Fitting an antibody to a helical face of a TfoX/Sxy family protein

How do you grip a surface where small, flat residues lie beside aromatic rings and scattered charges? A binder must cover the greasy parts while finding partners for the polar groups it buries. That is the problem posed by our target, a bacterial TfoX/Sxy family protein. Every structure and outcome here is a computer prediction, and none comes from the bench.

Here is the target: MPYNEALAEKVRRALAGTEGLTEKKMFGGVAFLVDGAMCVGVDKDDLIVRCAKEETDALLAQEGVREFDLYGGRPMKGWLLLGPEATGTAAGFTAWIDFARGQALRPQKSAGRRPKTP

And here is the starting antibody Fv: VH: EVQLVESGGGLVQPGGSLRLSCAASGFTYIINPMHWVRQAPGKGLEWVASIGYYAGFAYYADSVKGRFTISADTSKNTAYLQMNSLRAEDTAVYYCARANIKKGSLYWGQGTLVTVSS VL: DIQMTQSPSSLSASVGDRVTITCRASQSTDNPVAWYQQKPGKAPKLLIYSDTTLQSGVPSRFSGSRSGTDFTLTISSLQPEDFATYYCQQHYDGSITFGQGTKVEIK

A model of the two together, with the target as the first chain:
Amino acid sequence: MPYNEALAEKVRRALAGTEGLTEKKMFGGVAFLVDGAMCVGVDKDDLIVRCAKEETDALLAQEGVREFDLYGGRPMKGWLLLGPEATGTAAGFTAWIDFARGQALRPQKSAGRRPKTP
Amino acid sequence: EVQLVESGGGLVQPGGSLRLSCAASGFTYIINPMHWVRQAPGKGLEWVASIGYYAGFAYYADSVKGRFTISADTSKNTAYLQMNSLRAEDTAVYYCARANIKKGSLYWGQGTLVTVSS
Amino acid sequence: DIQMTQSPSSLSASVGDRVTITCRASQSTDNPVAWYQQKPGKAPKLLIYSDTTLQSGVPSRFSGSRSGTDFTLTISSLQPEDFATYYCQQHYDGSITFGQGTKVEIK
């Protein structure tokens, strides 16, 4: 399978009880959404998370954090790819899941979230 | 070089309140959690509370839930522990610690003494 | 929650002795364990991280190992400066768990 099912299960357990949480199978991976917006994606052994566009470069400087490129595209500001060096310890995994959950629970001005209309 | 400096300890009567501060410096890692760990005289290390990147993601030991509140001001790289309804058993040295998420270990401050006594 | 059960709670030893301290996790995880040394009035000092990796500046007489849910700190030849209290630590689900501590005293 194109994604690590044990990692996805870890994410599922960590996000359990989050209001509005849903799962969606994606090409090659699985996405965990909060109120329809992407919270955490699992692709192979990596996590995909959102961030504020202006924070992208600072976060990319952290170990195990890489640029995320949308399927077949160029790297995107506001998105991060987290490898095993970032998430392989319980401390790192929890820190990044909490980060991702916080992003999904807060309004983001331009982090790639689809605008909601009344 | 990572440095953590606690302040705000002192003598307080049972039922009183105290606020501890932990100023961090030398950090390049903005998502690393901050923790409070305490040690009663002659006793072992006891985890008290943790806070991640977002203030809404705080965790507490059962012994302090409802009485203590951890918070952070990321612009000042400072964590706080508001301690209310203090009891004699809260007497301890309170250490600030920050996660080293790569190693799964902690950076430690020097500690600040809280004494709860009539 | 994971509990870390540390043994022994104390021991008496002579300089030159081999000392072994064990922590047992209450359930199996991949979470790495760190070991700390603490002297009276001081903050804990990191000795070992990731079960077996020696922290920079720590003498090679210290070593760590893991077997299943059992984690071991070994001091191969105890020195006068090694009389202290030792703790294991594991990070779990947003919290931190410490062993109860092992006080190593001069015989």

Numbering runs sequentially along each chain. Antibody residues are labelled heavy or light, and all others belong to the target. Each round edits the best design so far and is compared with it.

Round 1. We begin with heavy G104R/light G94Y. The heavy glycine, in CDR-H3, grazes target Thr89 and Ala91, and the light one, in CDR-L3, grazes Thr94. Predicted affinity is far lower, so we keep the starting design. No reliable pose emerges. Either large side chain might crowd a spot where glycine fitted.

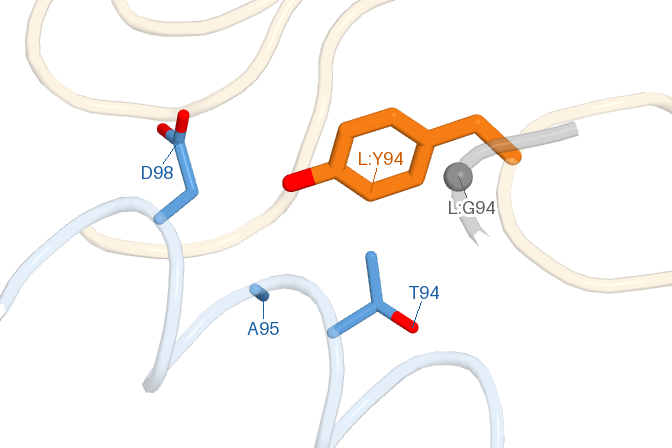
Light G94Y near target Thr94, Ala95 and Asp98, with the old side chain gray, the new one orange and target residues blue. Each close-up shows one of several predicted models, with close polar atoms joined by dashes; a bond that most other predictions lack is treated as absent in the text.

Round 2. Next is heavy Y53W/I101V. Heavy Tyr53, in CDR-H2, hydrogen-bonds to target Glu55 and leans on Phe99. Heavy Ile101, in CDR-H3, covers Ala91 and Gly92 while its backbone bonds to Thr89. The pair is predicted to diminish binding and is dropped. The pose is too uncertain to tell us whether the larger ring or the shorter side chain matters.

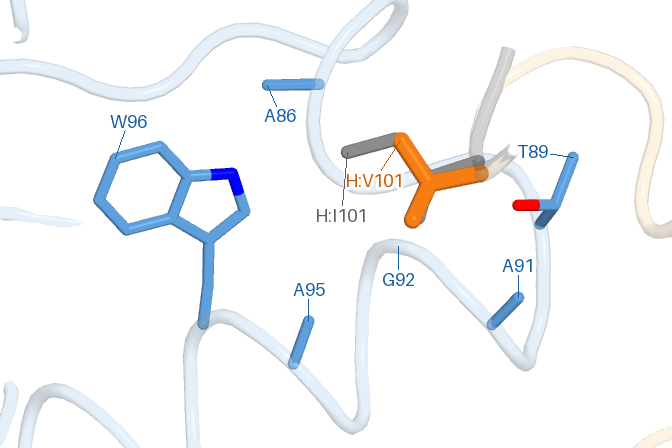
Heavy I101V among target Thr89, Ala91, Gly92 and Trp96.

Round 3. Now take heavy G104D alone, at the glycine that skims target Thr89 and Ala91. This is expected to enhance affinity greatly, and it becomes the best design so far. The pose shifts, and the aspartate rests against Thr89 and Ala90, hydrogen-bonding to the backbone of Ala90 and Ala91. Those alanines begin a helix, where exposed NH groups and a partial positive charge probably welcome a carboxylate.

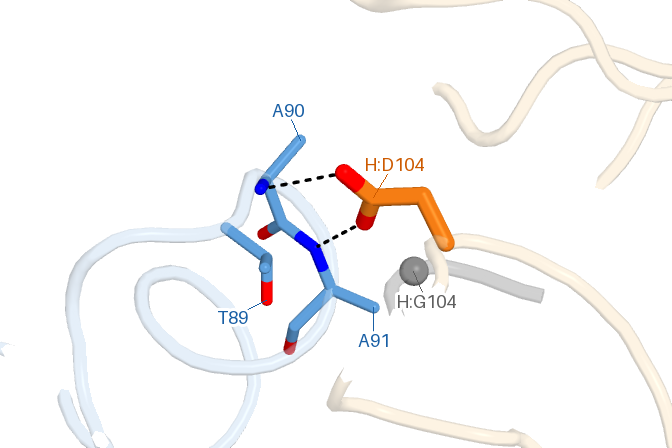
Heavy G104D beside target Thr89, Ala90 and Ala91.

Round 4. Heavy I31V shortens a CDR-H1 residue lying against target Trp96. Predicted affinity is essentially unchanged, and isoleucine stays. The valine touches Ala95, Trp96 and Phe99, with a backbone hydrogen bond to Gln62. This greasy patch seems to accept either branched side chain.

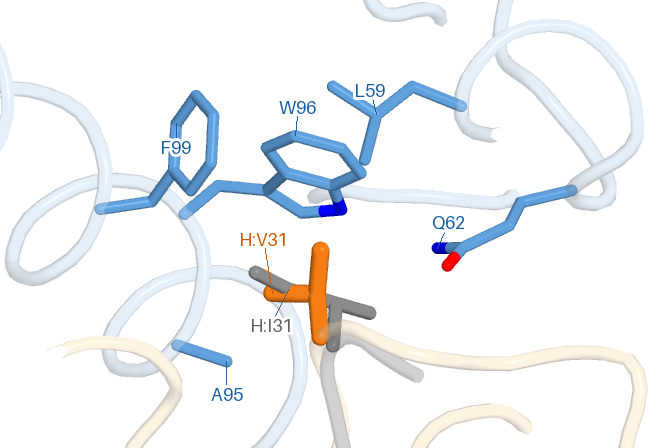
Heavy I31V with target Leu59, Gln62, Ala95, Trp96 and Phe99.

Round 5. Consider heavy Y54I/I101V. Heavy Tyr54, in CDR-H2, spans target Phe99, Gly102 and Gln103, hydrogen-bonding to the glutamine, while heavy Ile101 contacts Thr89, Ala91 and Gly92. The combination is expected to reduce affinity, and we set it aside. The new isoleucine reaches only Phe99, whereas the valine keeps its predecessor's contacts. Losing a polar ring may matter, but I101V also appears in round 2, so we cannot clear it.

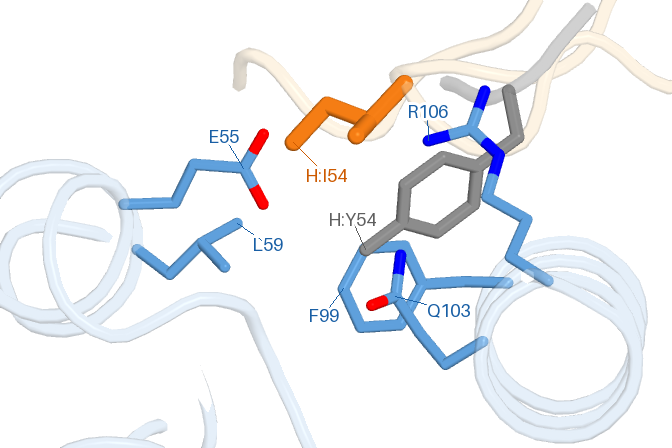
Heavy Y54I near target Glu55, Phe99 and Gln103, with the old binder laid onto the new pose.

Round 6. In heavy Y29H/D104A, we replace a CDR-H1 tyrosine resting on target Gln62 and the aspartate bonded to Ala90 and Ala91. Predicted affinity is much lower, and neither replacement is kept. There is no trustworthy pose to inspect. Alanine's side chain cannot accept hydrogen bonds from the helix, a plausible cause, though the histidine may contribute.

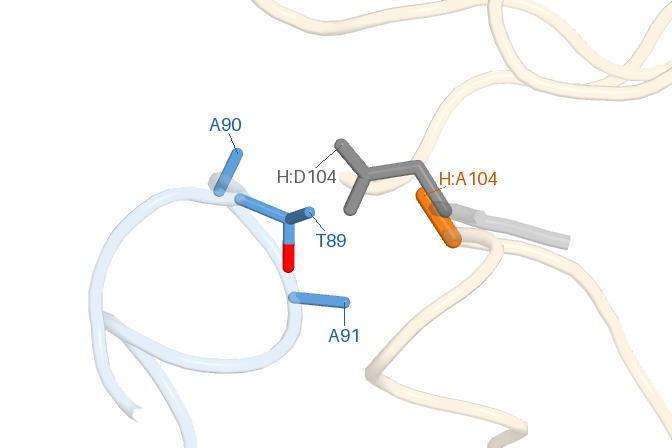
Heavy D104A next to target Thr89, Ala90 and Ala91.

Round 7. Heavy G56L/D104N pairs a CDR-H2 glycine that has no lasting target contact with that same aspartate at the helix start. It is predicted to diminish binding sharply, so we discard it. The leucine reaches target Gly102, and the asparagine still bonds to the backbone of Ala90 and Ala91. Perhaps those bonds need a charge behind them, or perhaps leucine strains a turn that suits glycine.

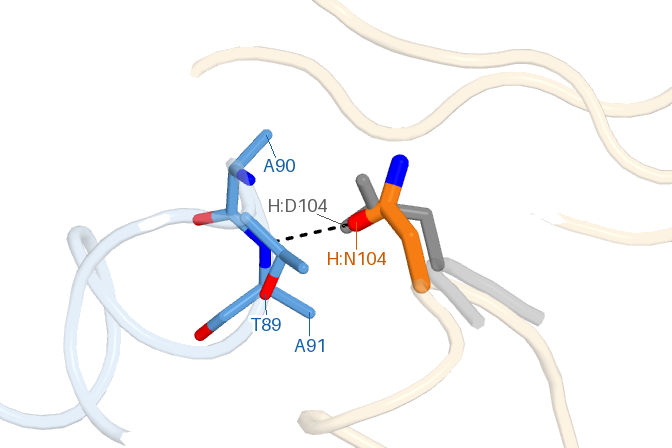
Heavy D104N alongside target Thr89, Ala90 and Ala91.

Round 8. We turn to CDR-L1 with light N31S/P32D. Light Asn31 sits against target Ala90, while light Pro32 now has no regular partner. Predicted affinity holds level, and the pair is not adopted. The pose moves: serine only brushes Ala90, the new aspartate stays unengaged, and light Asp30 meets target Lys10. This edge of the interface appears adaptable.

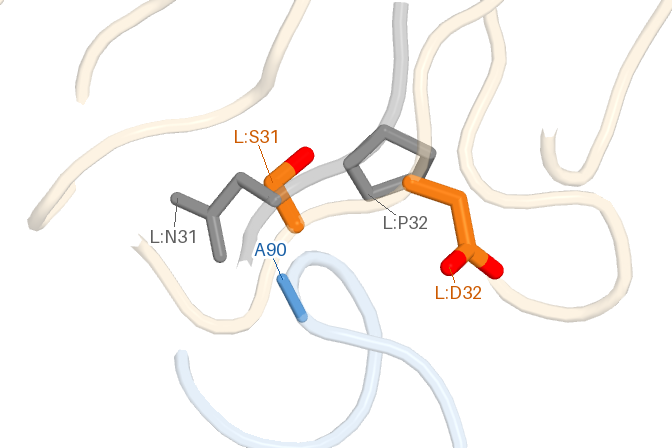
Light N31S/P32D near target Ala90.

Round 9. Light Y92E changes a CDR-L3 residue that makes no consistent contact with the target. Binding is predicted to stay much the same, so we retain tyrosine. Glutamate finds no partner either, which likely explains the indifference. Elsewhere, heavy Tyr29 slips off target Gln62.

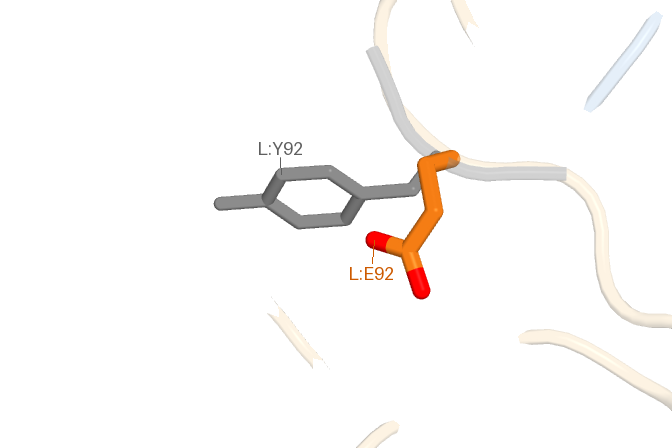
Light Y92E, with no target residue close enough to be drawn.

Round 10. Heavy Y54H revisits the ring lying across target Phe99, Gly102 and Gln103. Affinity is expected to be comparable, and the best design so far stands. In a shifted pose, histidine hydrogen-bonds to Glu55, while heavy Tyr53 loses its own bond there. One polar contact seems to be traded for another.

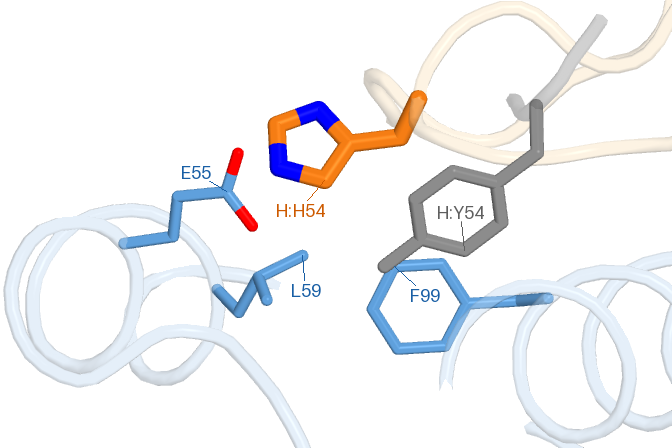
Heavy Y54H with target Glu55, Leu59 and Phe99, the old binder laid onto the new pose.

Round 11. With heavy Y53L, we replace the neighbouring tyrosine, which engages target Glu55 and Phe99. Predicted affinity hardly moves, and we leave the tyrosine in place. Leucine makes no lasting contact, and heavy Tyr54 lets go of Gly102 and Gln103. New hydrogen bonds, from heavy Tyr29 to Trp96 and from the heavy Ile31 backbone to Gln62, may compensate.

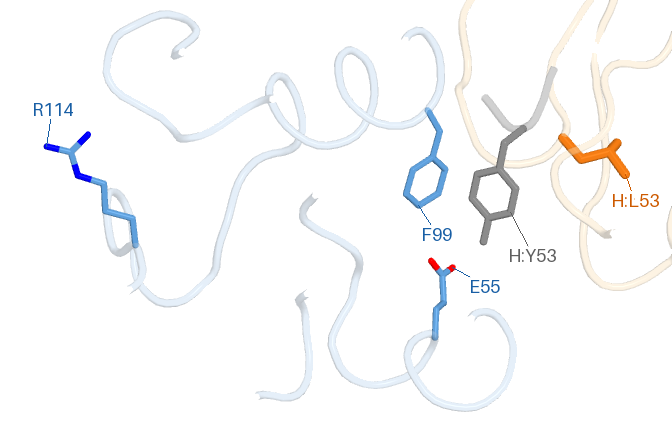
Heavy Y53L near target Glu55, Phe99 and Arg114.

Round 12. Light D93T alters a CDR-L3 aspartate at the fringe of target Thr94. It is expected to leave affinity about where it is, and is not carried forward. Threonine only skims Thr94 and Arg101, suggesting that little depends on this side chain.

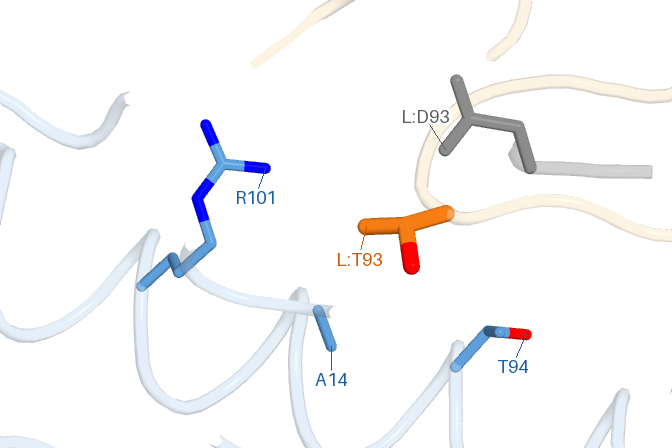
Light D93T with target Ala14, Thr94 and Arg101.

Round 13. Now comes heavy I30D/light D93N. The CDR-H1 isoleucine lightly touches target Gln62, and the light aspartate grazes Thr94. Predicted affinity is lower, so both replacements go. The new aspartate settles against Gln62, heavy Tyr29 leaves that residue for Glu55, and the asparagine remains marginal. These contacts offer no clear explanation, although a charge beside the greasy patch could be costly.

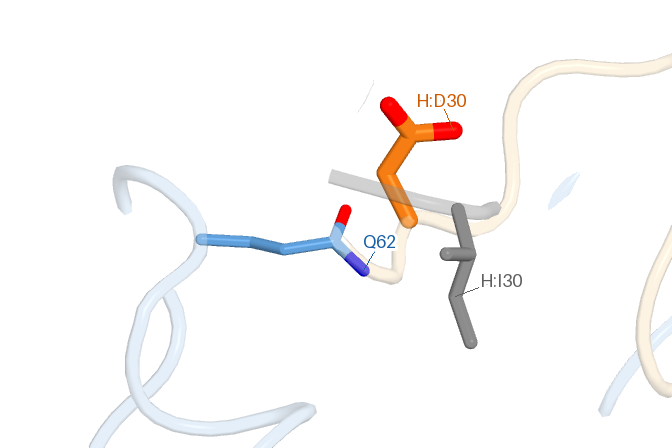
Heavy I30D beside target Gln62.

Round 14. Heavy Y59E replaces a CDR-H2 tyrosine that hydrogen-bonds to target Asp98. This is expected to reduce affinity, and the tyrosine stays. Glutamate holds no steady contact. The likely reason is that we have removed a donor and offered one acid to another.

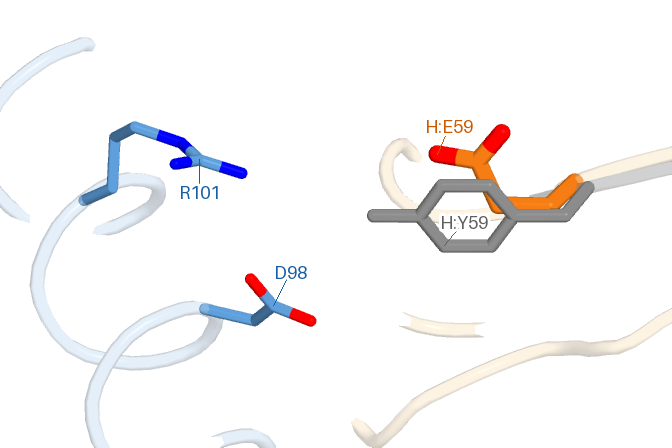
Heavy Y59E near target Asp98 and Arg101.

Round 15. Heavy Y29E/P33H changes CDR-H1, where the tyrosine rests on target Gln62 and the proline on Ala95. The pair is predicted to boost binding and becomes the best design so far. Glutamate stays against Gln62, while histidine spreads over Thr94, Ala95 and Asp98 and hydrogen-bonds to Asp98. Heavy Ile31 gains Leu59 and Ala95, and heavy Tyr54 takes over the Glu55 bond from heavy Tyr53. The added partner for Asp98 is an appealing explanation, but neither replacement is tested alone.

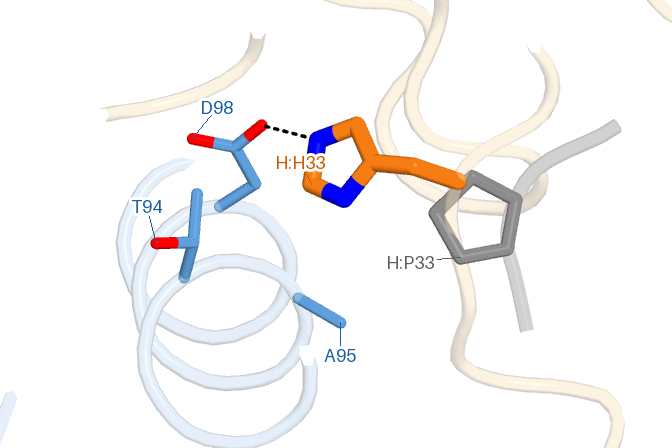
Heavy P33H with target Thr94, Ala95 and Asp98.

The best design overall carries heavy Y29E/P33H/G104D and an unchanged light chain. Its interface is confidently modelled, and its predicted affinity is far higher than at the start.

Here is its sequence: VH: EVQLVESGGGLVQPGGSLRLSCAASGFTEIINHMHWVRQAPGKGLEWVASIGYYAGFAYYADSVKGRFTISADTSKNTAYLQMNSLRAEDTAVYYCARANIKKDSLYWGQGTLVTVSS VL: DIQMTQSPSSLSASVGDRVTITCRASQSTDNPVAWYQQKPGKAPKLLIYSDTTLQSGVPSRFSGSRSGTDFTLTISSLQPEDFATYYCQQHYDGSITFGQGTKVEIK

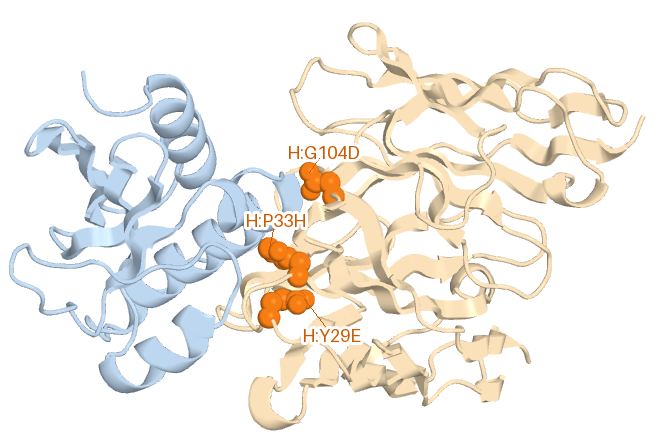
The whole final complex, with the target pale blue, the binder pale orange and the side chains that differ from the start as orange spheres.

So what does this target want? Above all, the predictions favor a short, acidic side chain at heavy 104, facing the backbone of target Ala90 and Ala91. They favor hydrogen-bond donors around target Asp98, namely tyrosine at heavy 59 and histidine at heavy 33, the latter seen only together with glutamate at heavy 29.

The modelled interface also rests on branched hydrophobic residues, with heavy 31 over target Trp96 and Phe99 and heavy 101 over Ala91 and Gly92. Heavy Phe57 covers Asp98, Arg101 and Gly102, and heavy Lys102 forms a salt bridge with Glu63, though neither is varied. Heavy 54 accepts either polar ring, tyrosine or histidine, and the light-chain fringe tolerates several polar replacements.

The predictions argue against an acid at heavy 59. More tentatively, since these changes come in pairs, they discourage giving up the aspartate at heavy 104, adding bulk at heavy 56 or light 94, shortening heavy 101, or placing tryptophan at heavy 53, isoleucine at heavy 54 or aspartate at heavy 30.